User: The target is a DUF397 domain-containing protein from an unclassified Nocardia. How can a minibinder cover a site that mixes small nonpolar side chains and exposed strand backbone with acidic loops, whose charges are costly to pull from water?

Target: MSAPDLPRIRGWFKSSWSSETQTCVEVRLGDEVVTVRDSKFIGSAEYQPVVSVAAGQWPALLELAGRRVSGEVADSVAIAVGDDGGAVISGQGVSLVYDRGEWDAFVKGVVAGEFAFG

Starting binder: QQQQQQRQQQAKKLLDDIYNLQYYMNQQKKQFIKRFKKIKGGKGGLSPKILKKILKSFKNQMKQYRKQIKEHKKKLAKLLQ

Folding the sequences together gives this model.
């Protein structure tokens, strides 16, 4: 293999800065839609809430996250960063709540380019 | 015999789903309240309108969990005769 395979629509992945036992932000990169979920959810996948971000808007969301600032993309998905370093990602009637450690690991992955389209 | 085992498996799945949904919902309420206070009093950049959208989205999510829990309990009641 002359080059590594790029991420595809193969499944959910998390920041390399998250430990194996740490609950975390999980992301699935799709051709048209990126989906985000919370690994803290336990139960049947059909009930697990996800926030959807249009693929064209994903870079803008990553820029907000990487800068550790609150904001909204396309009047549809928001990141709100709290003073304690935790955050909420909100969209489509869903709010995903992350603590400081979960958000820190995600942001480190963002800065490292781990969640960008390839 | 097989019907009884299948019914027991279905009931267990419904009970597990109800428990997991209730657990997750309660934990998210606690975490959201904590985060929302920190978002509201903290760093700038979000308007009151966006904060209302975030709160409305969270309330809608909790409503959907309650609806799912109610439906699972109804299915469980039918299985238990």
């Amino acid at each position: 293999m002359s080059a590594p395979d790029l991420p595809r629509i193969r499944g959910w992945f998390k920041s390399s800065w998250s430990s194996e036992t740490q609950t975390c932000v999980e992301v699935r990169l799709g051709d048209e839609v990126v989906t985000v979920r919370d690994s803290k959810f336990i139960g049947s996948a059909e009930y697990q809430p996800v926030v959807s971000v249009a693929a064209g808007q994903w870079p803008a969301l990553l820029e907000l996250a990487g800068r550790r600032v609150s904001g909204e993309v396309a009047d549809s998905v928001a990141i709100a960063v709290g003073d304690d370093g935790g955050a909420v990602i909100s969209g489509q009637g869903v709010s995903l709540v992350y603590d400081r450690g979960e958000w820190d690991a995600f942001v480190k992955g963002v800065v490292a380019g781990e969640f960008a389209f390839g | 015999q097989q019907q009884q085992q299948q019914r027991q498996q279905q009931a267990k799945k419904l009970l597990d789903d109800i428990y997991n949904l209730q657990y997750y919902m309660n934990q998210q309420k606690k975490q959201f309240i904590k985060r929302f206070k920190k978002i509201k009093g903290g760093k700038g950049g979000l308007s009151p309108k966006i904060l209302k959208k975030i709160l409305k989205s969270f309330k809608n999510q909790m409503k959907q969990y309650r609806k799912q829990i109610k439906e699972h309990k109804k299915k469980l009641a039918k299985l238990l005769q």

Model: It has to shield nonpolar surface while giving buried polar groups a partner, here using two helices joined by a loop. Every structure is modeled, so each effect on binding is a prediction rather than a measurement. Swapped residues belong to the binder and their partners to the target; other binder residues are marked as such. Each candidate is compared with the parent sequence, the best so far.

User: What do K13R, L21N, K53L and N60I do?

Model: K13 hydrogen-bonds to S44, L21 touches F41, K53 pairs with E72, and N60 grazes G93. Predicted affinity is essentially unchanged. R13 loses S44 and L53 meets S76, while binder K49 takes over E72, perhaps compensating.

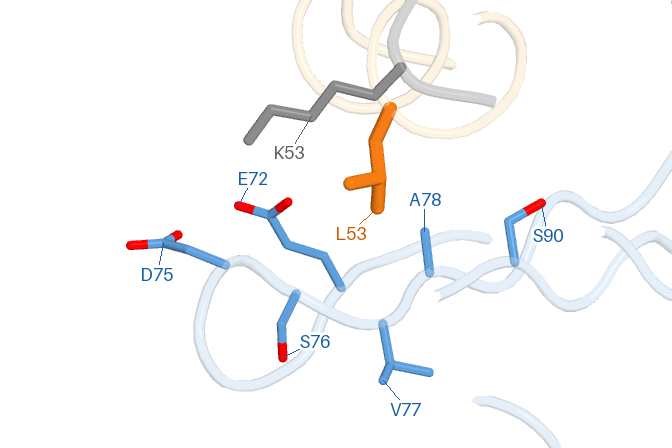
K53L near target E72 and S76, with the old side chain gray, the new one orange and target residues blue. The close-ups each come from a single predicted structure, whose polar contacts are dashed; the text follows the consensus of the predictions, so the two can differ.

User: And Q28K, Q31F, K38R and K53R?

Model: Both glutamines skim K40 and V97, K38 lies along G82 to D84, and K53 pairs with E72. The calculation disfavors this candidate. F31 gains contacts and R38 forms a salt bridge with D83, but losses elsewhere, including binder I39 against V88, may outweigh them.

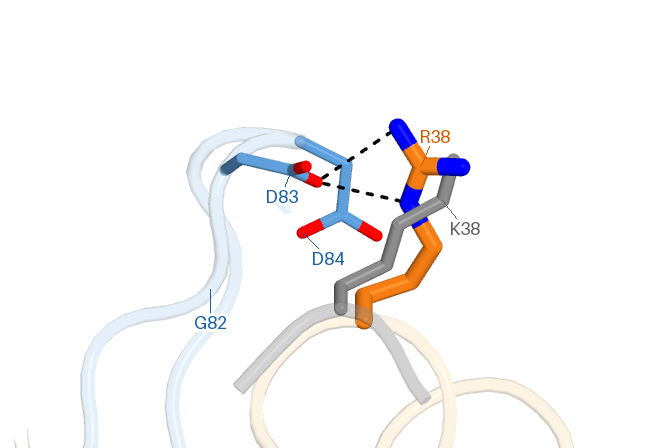
K38R beside target G82, D83 and D84.

User: What about R35F with S57L?

Model: R35 forms a salt bridge with D84, and S57 hydrogen-bonds to S90. The pair is expected to reduce affinity. F35 reaches A80 and V88, but both polar links disappear, and either loss could matter.

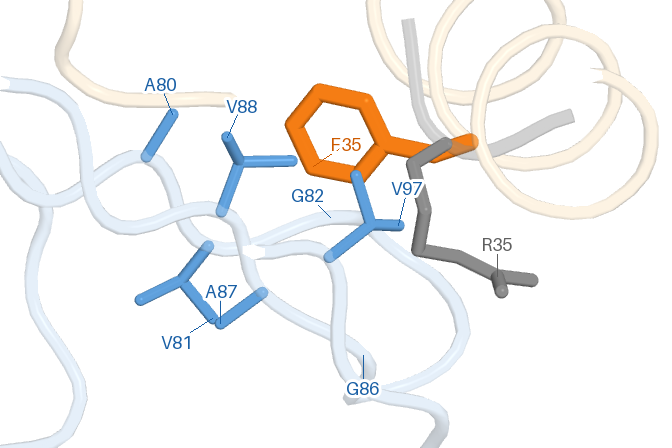
R35F near target A80, V81 and V88.

User: K43R alone?

Model: The backbone of loop residue K43 hydrogen-bonds to D83. The calculation is indifferent. R43 holds no lasting contact, suggesting that bond is dispensable.

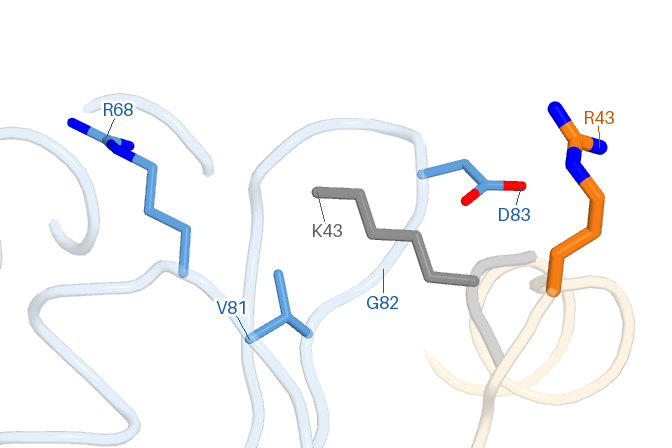
K43R near target G82 and D83.

User: How do K34R and R35K fare?

Model: K34 has no regular partner, while R35 pairs with D84 and rests against V97. Expected affinity holds steady. K35 keeps both contacts, so either long, positive side chain seems to serve.

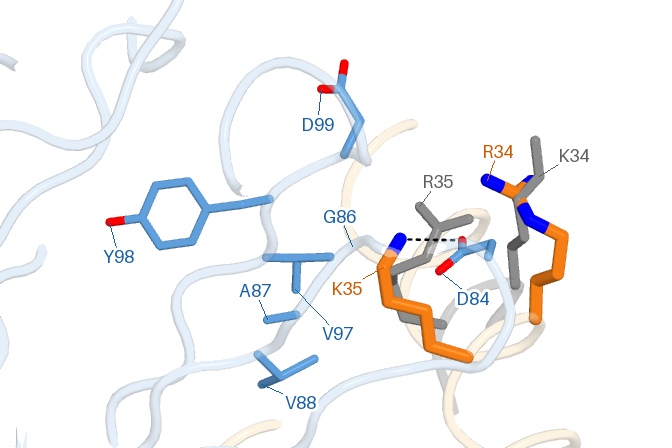
R35K and K34R, with target D84, G86 and V97.

User: What happens with L21I and L46W?

Model: L21 touches F41, and loop residue L46 covers S70, G71 and A80. Neither candidate nor parent is clearly favored. I21 meets Y47 and W46 hydrogen-bonds to S70 and V81, but binder R35 and K38 shed contacts, possibly offsetting this.

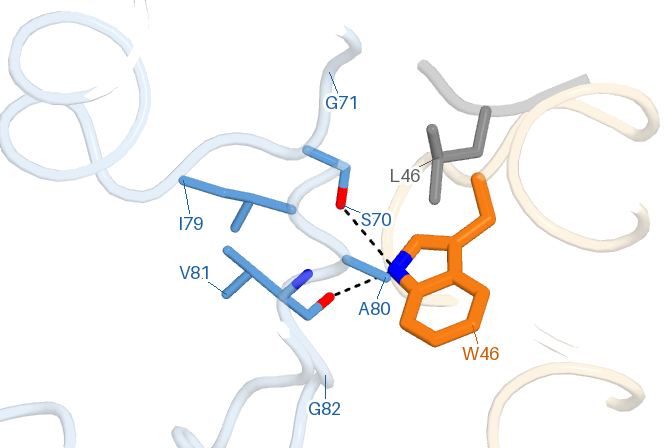
L46W near target S70, A80 and V81.

User: N20Q with R35Y?

Model: N20 lies against I42 and G43, and R35 pairs with D84. These swaps are disfavored by the calculation. Both new residues hydrogen-bond to target backbone, but tyrosine, like phenylalanine, cannot form the salt bridge, a plausible cost.

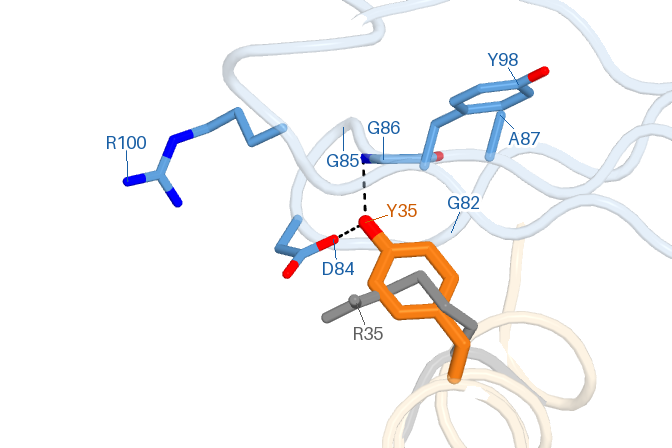
R35Y near target D84, G86 and A87.

User: What does Q68L do?

Model: Q68, on the second helix, leans on Y47. The swap is expected to enhance affinity and enters the parent sequence. L68 keeps that contact, and binder Y65 gains a hydrogen bond to the Y47 backbone. Leucine probably suits the aromatic ring better than a polar amide, which must give up water.

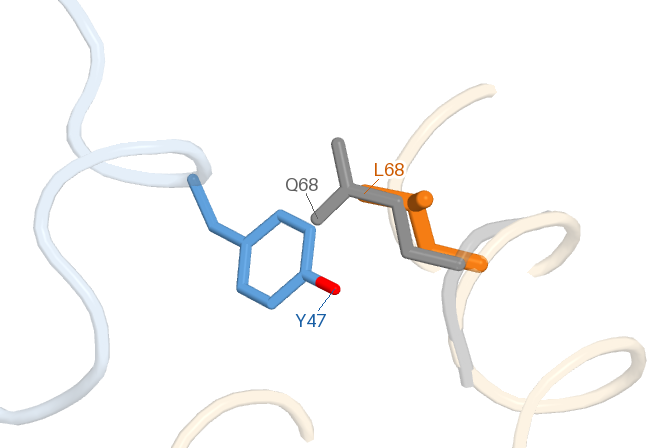
Q68L beside target Y47.

User: How about Y24L, F32S, S57A and F58N?

Model: Y24 hydrogen-bonds to D38 and touches K40, F41 and P49; F32 meets V97, S57 meets G93, and F58 meets S95. Reduced affinity is expected. L24 retains only F41, while S32 and N58 scarcely reach their partners. Lost aromatic coverage is a likely cause, though no swap is isolated.

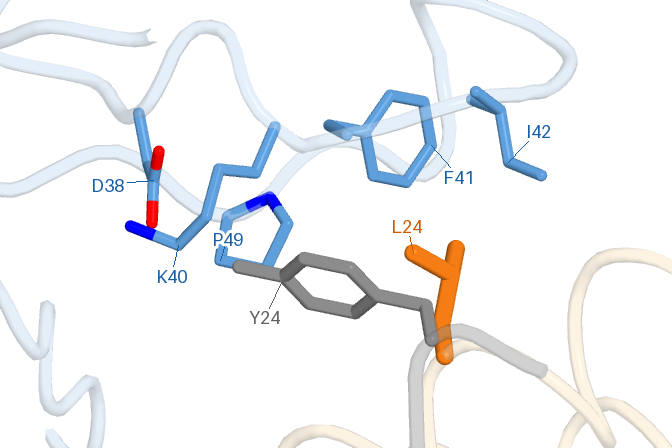
Y24L near target D38, F41 and P49.

User: And K38E?

Model: K38 touches G82 and D84, and its backbone bonds to that of D83. The prediction hardly moves. E38 puts negative charge near D83 and D84, and the contacts don't explain why that is tolerated.

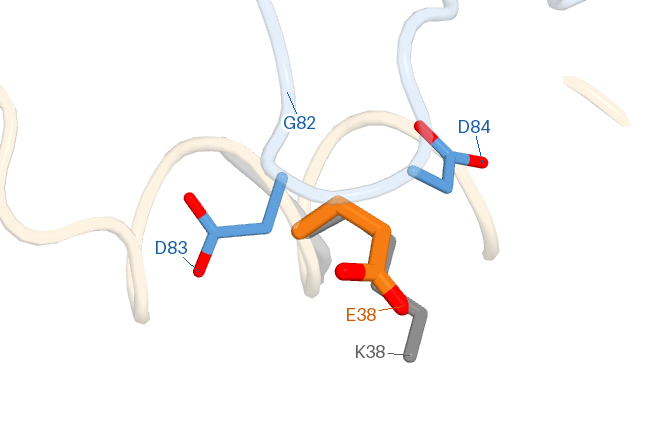
K38E beside target D83 and D84.

User: I39L with N60E?

Model: I39 sits against A80 and V88, and N60 brushes G93. The calculation shows no preference. L39 trades V88 for V81, perhaps an even nonpolar exchange, and E60 rests on G93.

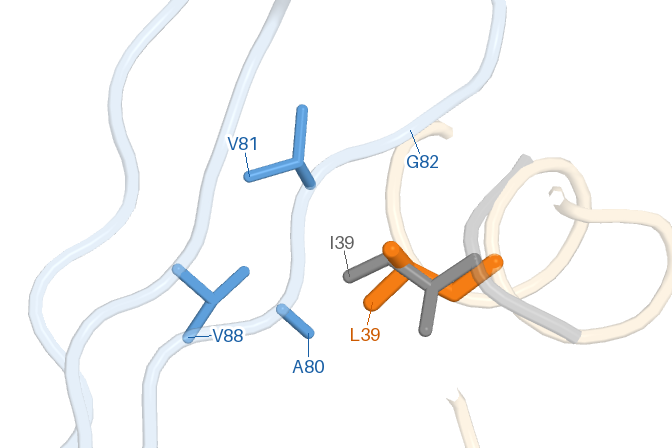
I39L among target A80, V81 and V88.

User: What comes of K38S and K53F?

Model: K38 borders the D83 loop, while K53 pairs with E72 and D75. The calculation favors this candidate, making it the parent sequence. S38 hydrogen-bonds to D84 and the loop backbone, F53 spreads across V77, A78, S90 and G91, and binder K49 picks up E72. A hydroxyl plausibly suits the acidic turn and a flat ring the shallow strand surface, but their contributions are not separated.

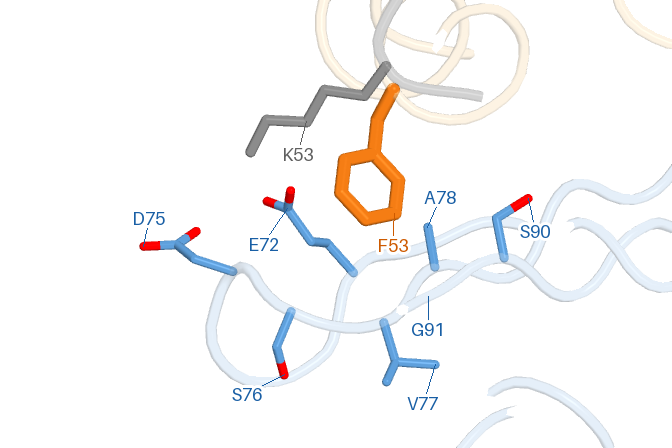
K53F near target E72, V77, A78 and S90.

User: K67R and H72N?

Model: K67 has no stable contact, while H72 touches and hydrogen-bonds to Y47. Modeled affinity stays level. N72 preserves the hydrogen bond, which may be enough.

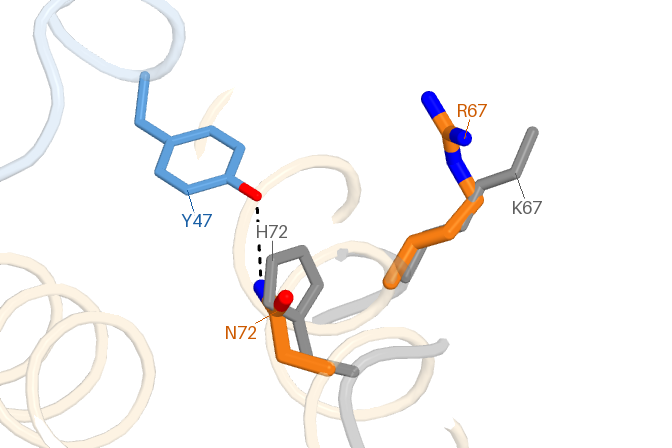
H72N and K67R, with target Y47.

User: What about Q28G, I54E, S57V and L68F?

Model: Q28 only skims the target, I54 contacts A80 and V88, S57 touches G93, and L68 touches Y47. This candidate is strongly disfavored. E54 hydrogen-bonds to S90 but brings a carboxylate against nonpolar side chains. Burying that charge is a likely penalty, although glycine may also loosen the first helix, and the other swaps could contribute.

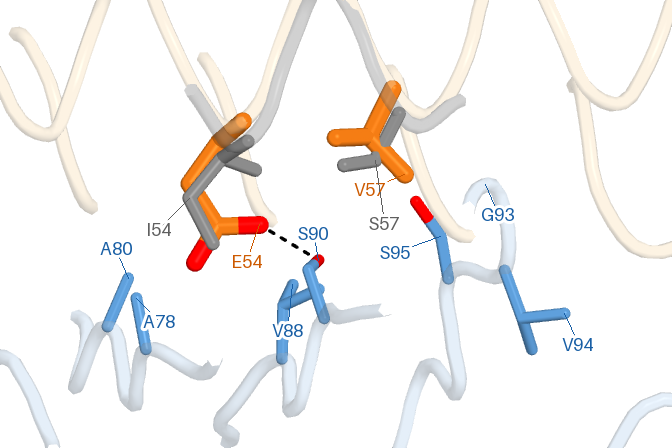
I54E and S57V near target A80, V88, S90 and G93.

User: K13N with N20Q?

Model: K13 hydrogen-bonds to S44, and N20 meets I42 and G43. No appreciable change is predicted. Q20 keeps its partners while N13 lets go, again suggesting that this bond to S44 adds little.

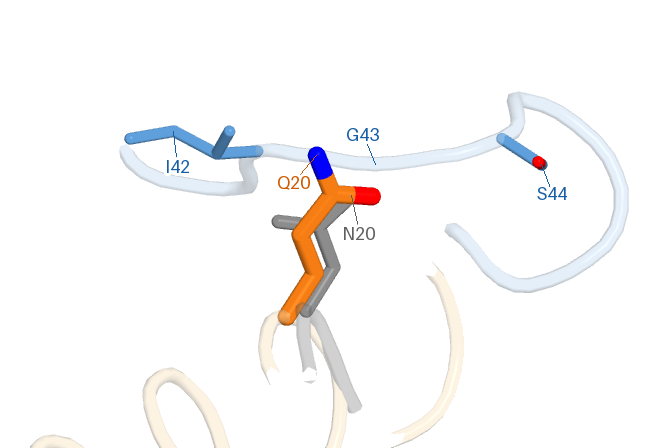
N20Q beside target I42 and G43.

User: And I39L with Q61N?

Model: I39 contacts A80 and V88; Q61 touches V94 and bonds to the backbone of G93 and S95. Together they are expected to reduce affinity. N61 loses the G93 bond, and binder I54 loses its bond to S95. Since I39L is tolerated in another candidate, the shorter amide is the likelier cause.

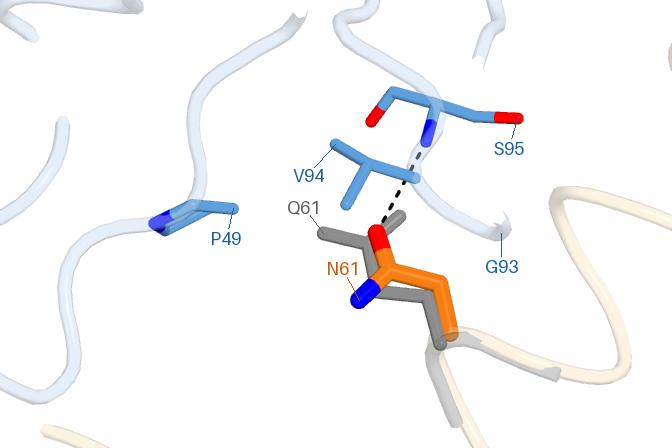
Q61N near target G93, V94 and S95.

User: What do G41R, G42S, L46V and S57N do?

Model: Both glycines graze D83, L46 now just brushes S70, and S57 touches G93. The set is favored by the calculation and carried forward. R41 forms a salt bridge with D83, V46 meets S70, and N57 hydrogen-bonds to the backbone of Q92, G93 and V94. Either polar addition could help.

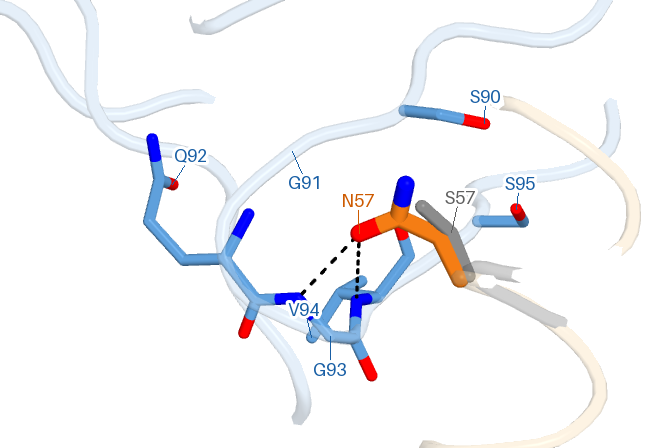
S57N beside target Q92, G93 and V94.

User: What if N57S restores the serine?

Model: N57 has those backbone bonds and also touches S90 and G91. Predicted affinity is about the same, so the parent keeps N57. S57 simply rests against G93 and V94, suggesting that the preceding gain owes more to the swaps at 41, 42 and 46.

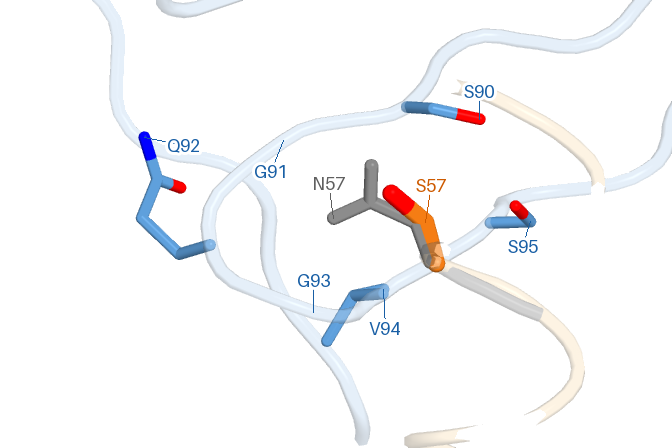
N57S near target S90, G93 and V94.

User: Which design comes out best, and what does this target want?

Model: The best carries K38S, G41R, G42S, L46V, K53F, S57N and Q68L. It is strongly favored over the start, with a confidently modeled interface.

Its sequence: QQQQQQRQQQAKKLLDDIYNLQYYMNQQKKQFIKRFKSIKRSKGGVSPKILKFILKNFKNQMKQYRKLIKEHKKKLAKLLQ

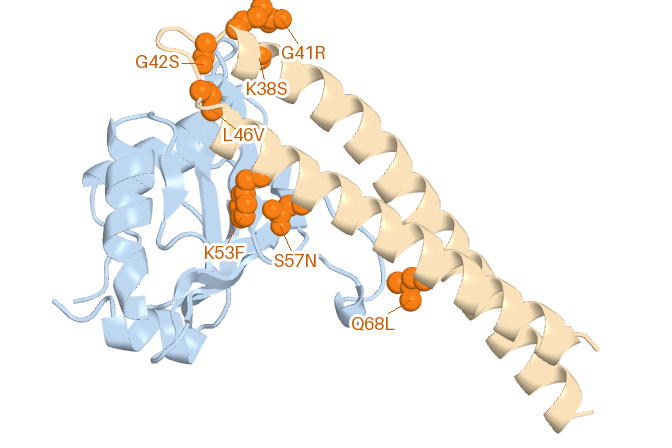
The final complex, with the target pale blue, the binder pale orange and side chains that differ from the start as orange spheres.

The predictions favor a nonpolar center, with binder I39, F53 and I54 covering the target strands around A78, A80 and V88, plus binder L68 against target Y47. Facing the target's acidic D83 and D84, they favor a positive side chain at binder position 35, with S38 and R41 as plausible helpers. They also support keeping the binder's aromatic Y24, F32 and F58, and its long Q61 amide beside the target backbone.

They argue against aromatic rings at binder position 35, a charge at 54, and shrinking those aromatic residues or Q61. Among the gains only Q68L is isolated, so the other preferences are inferred from grouped swaps.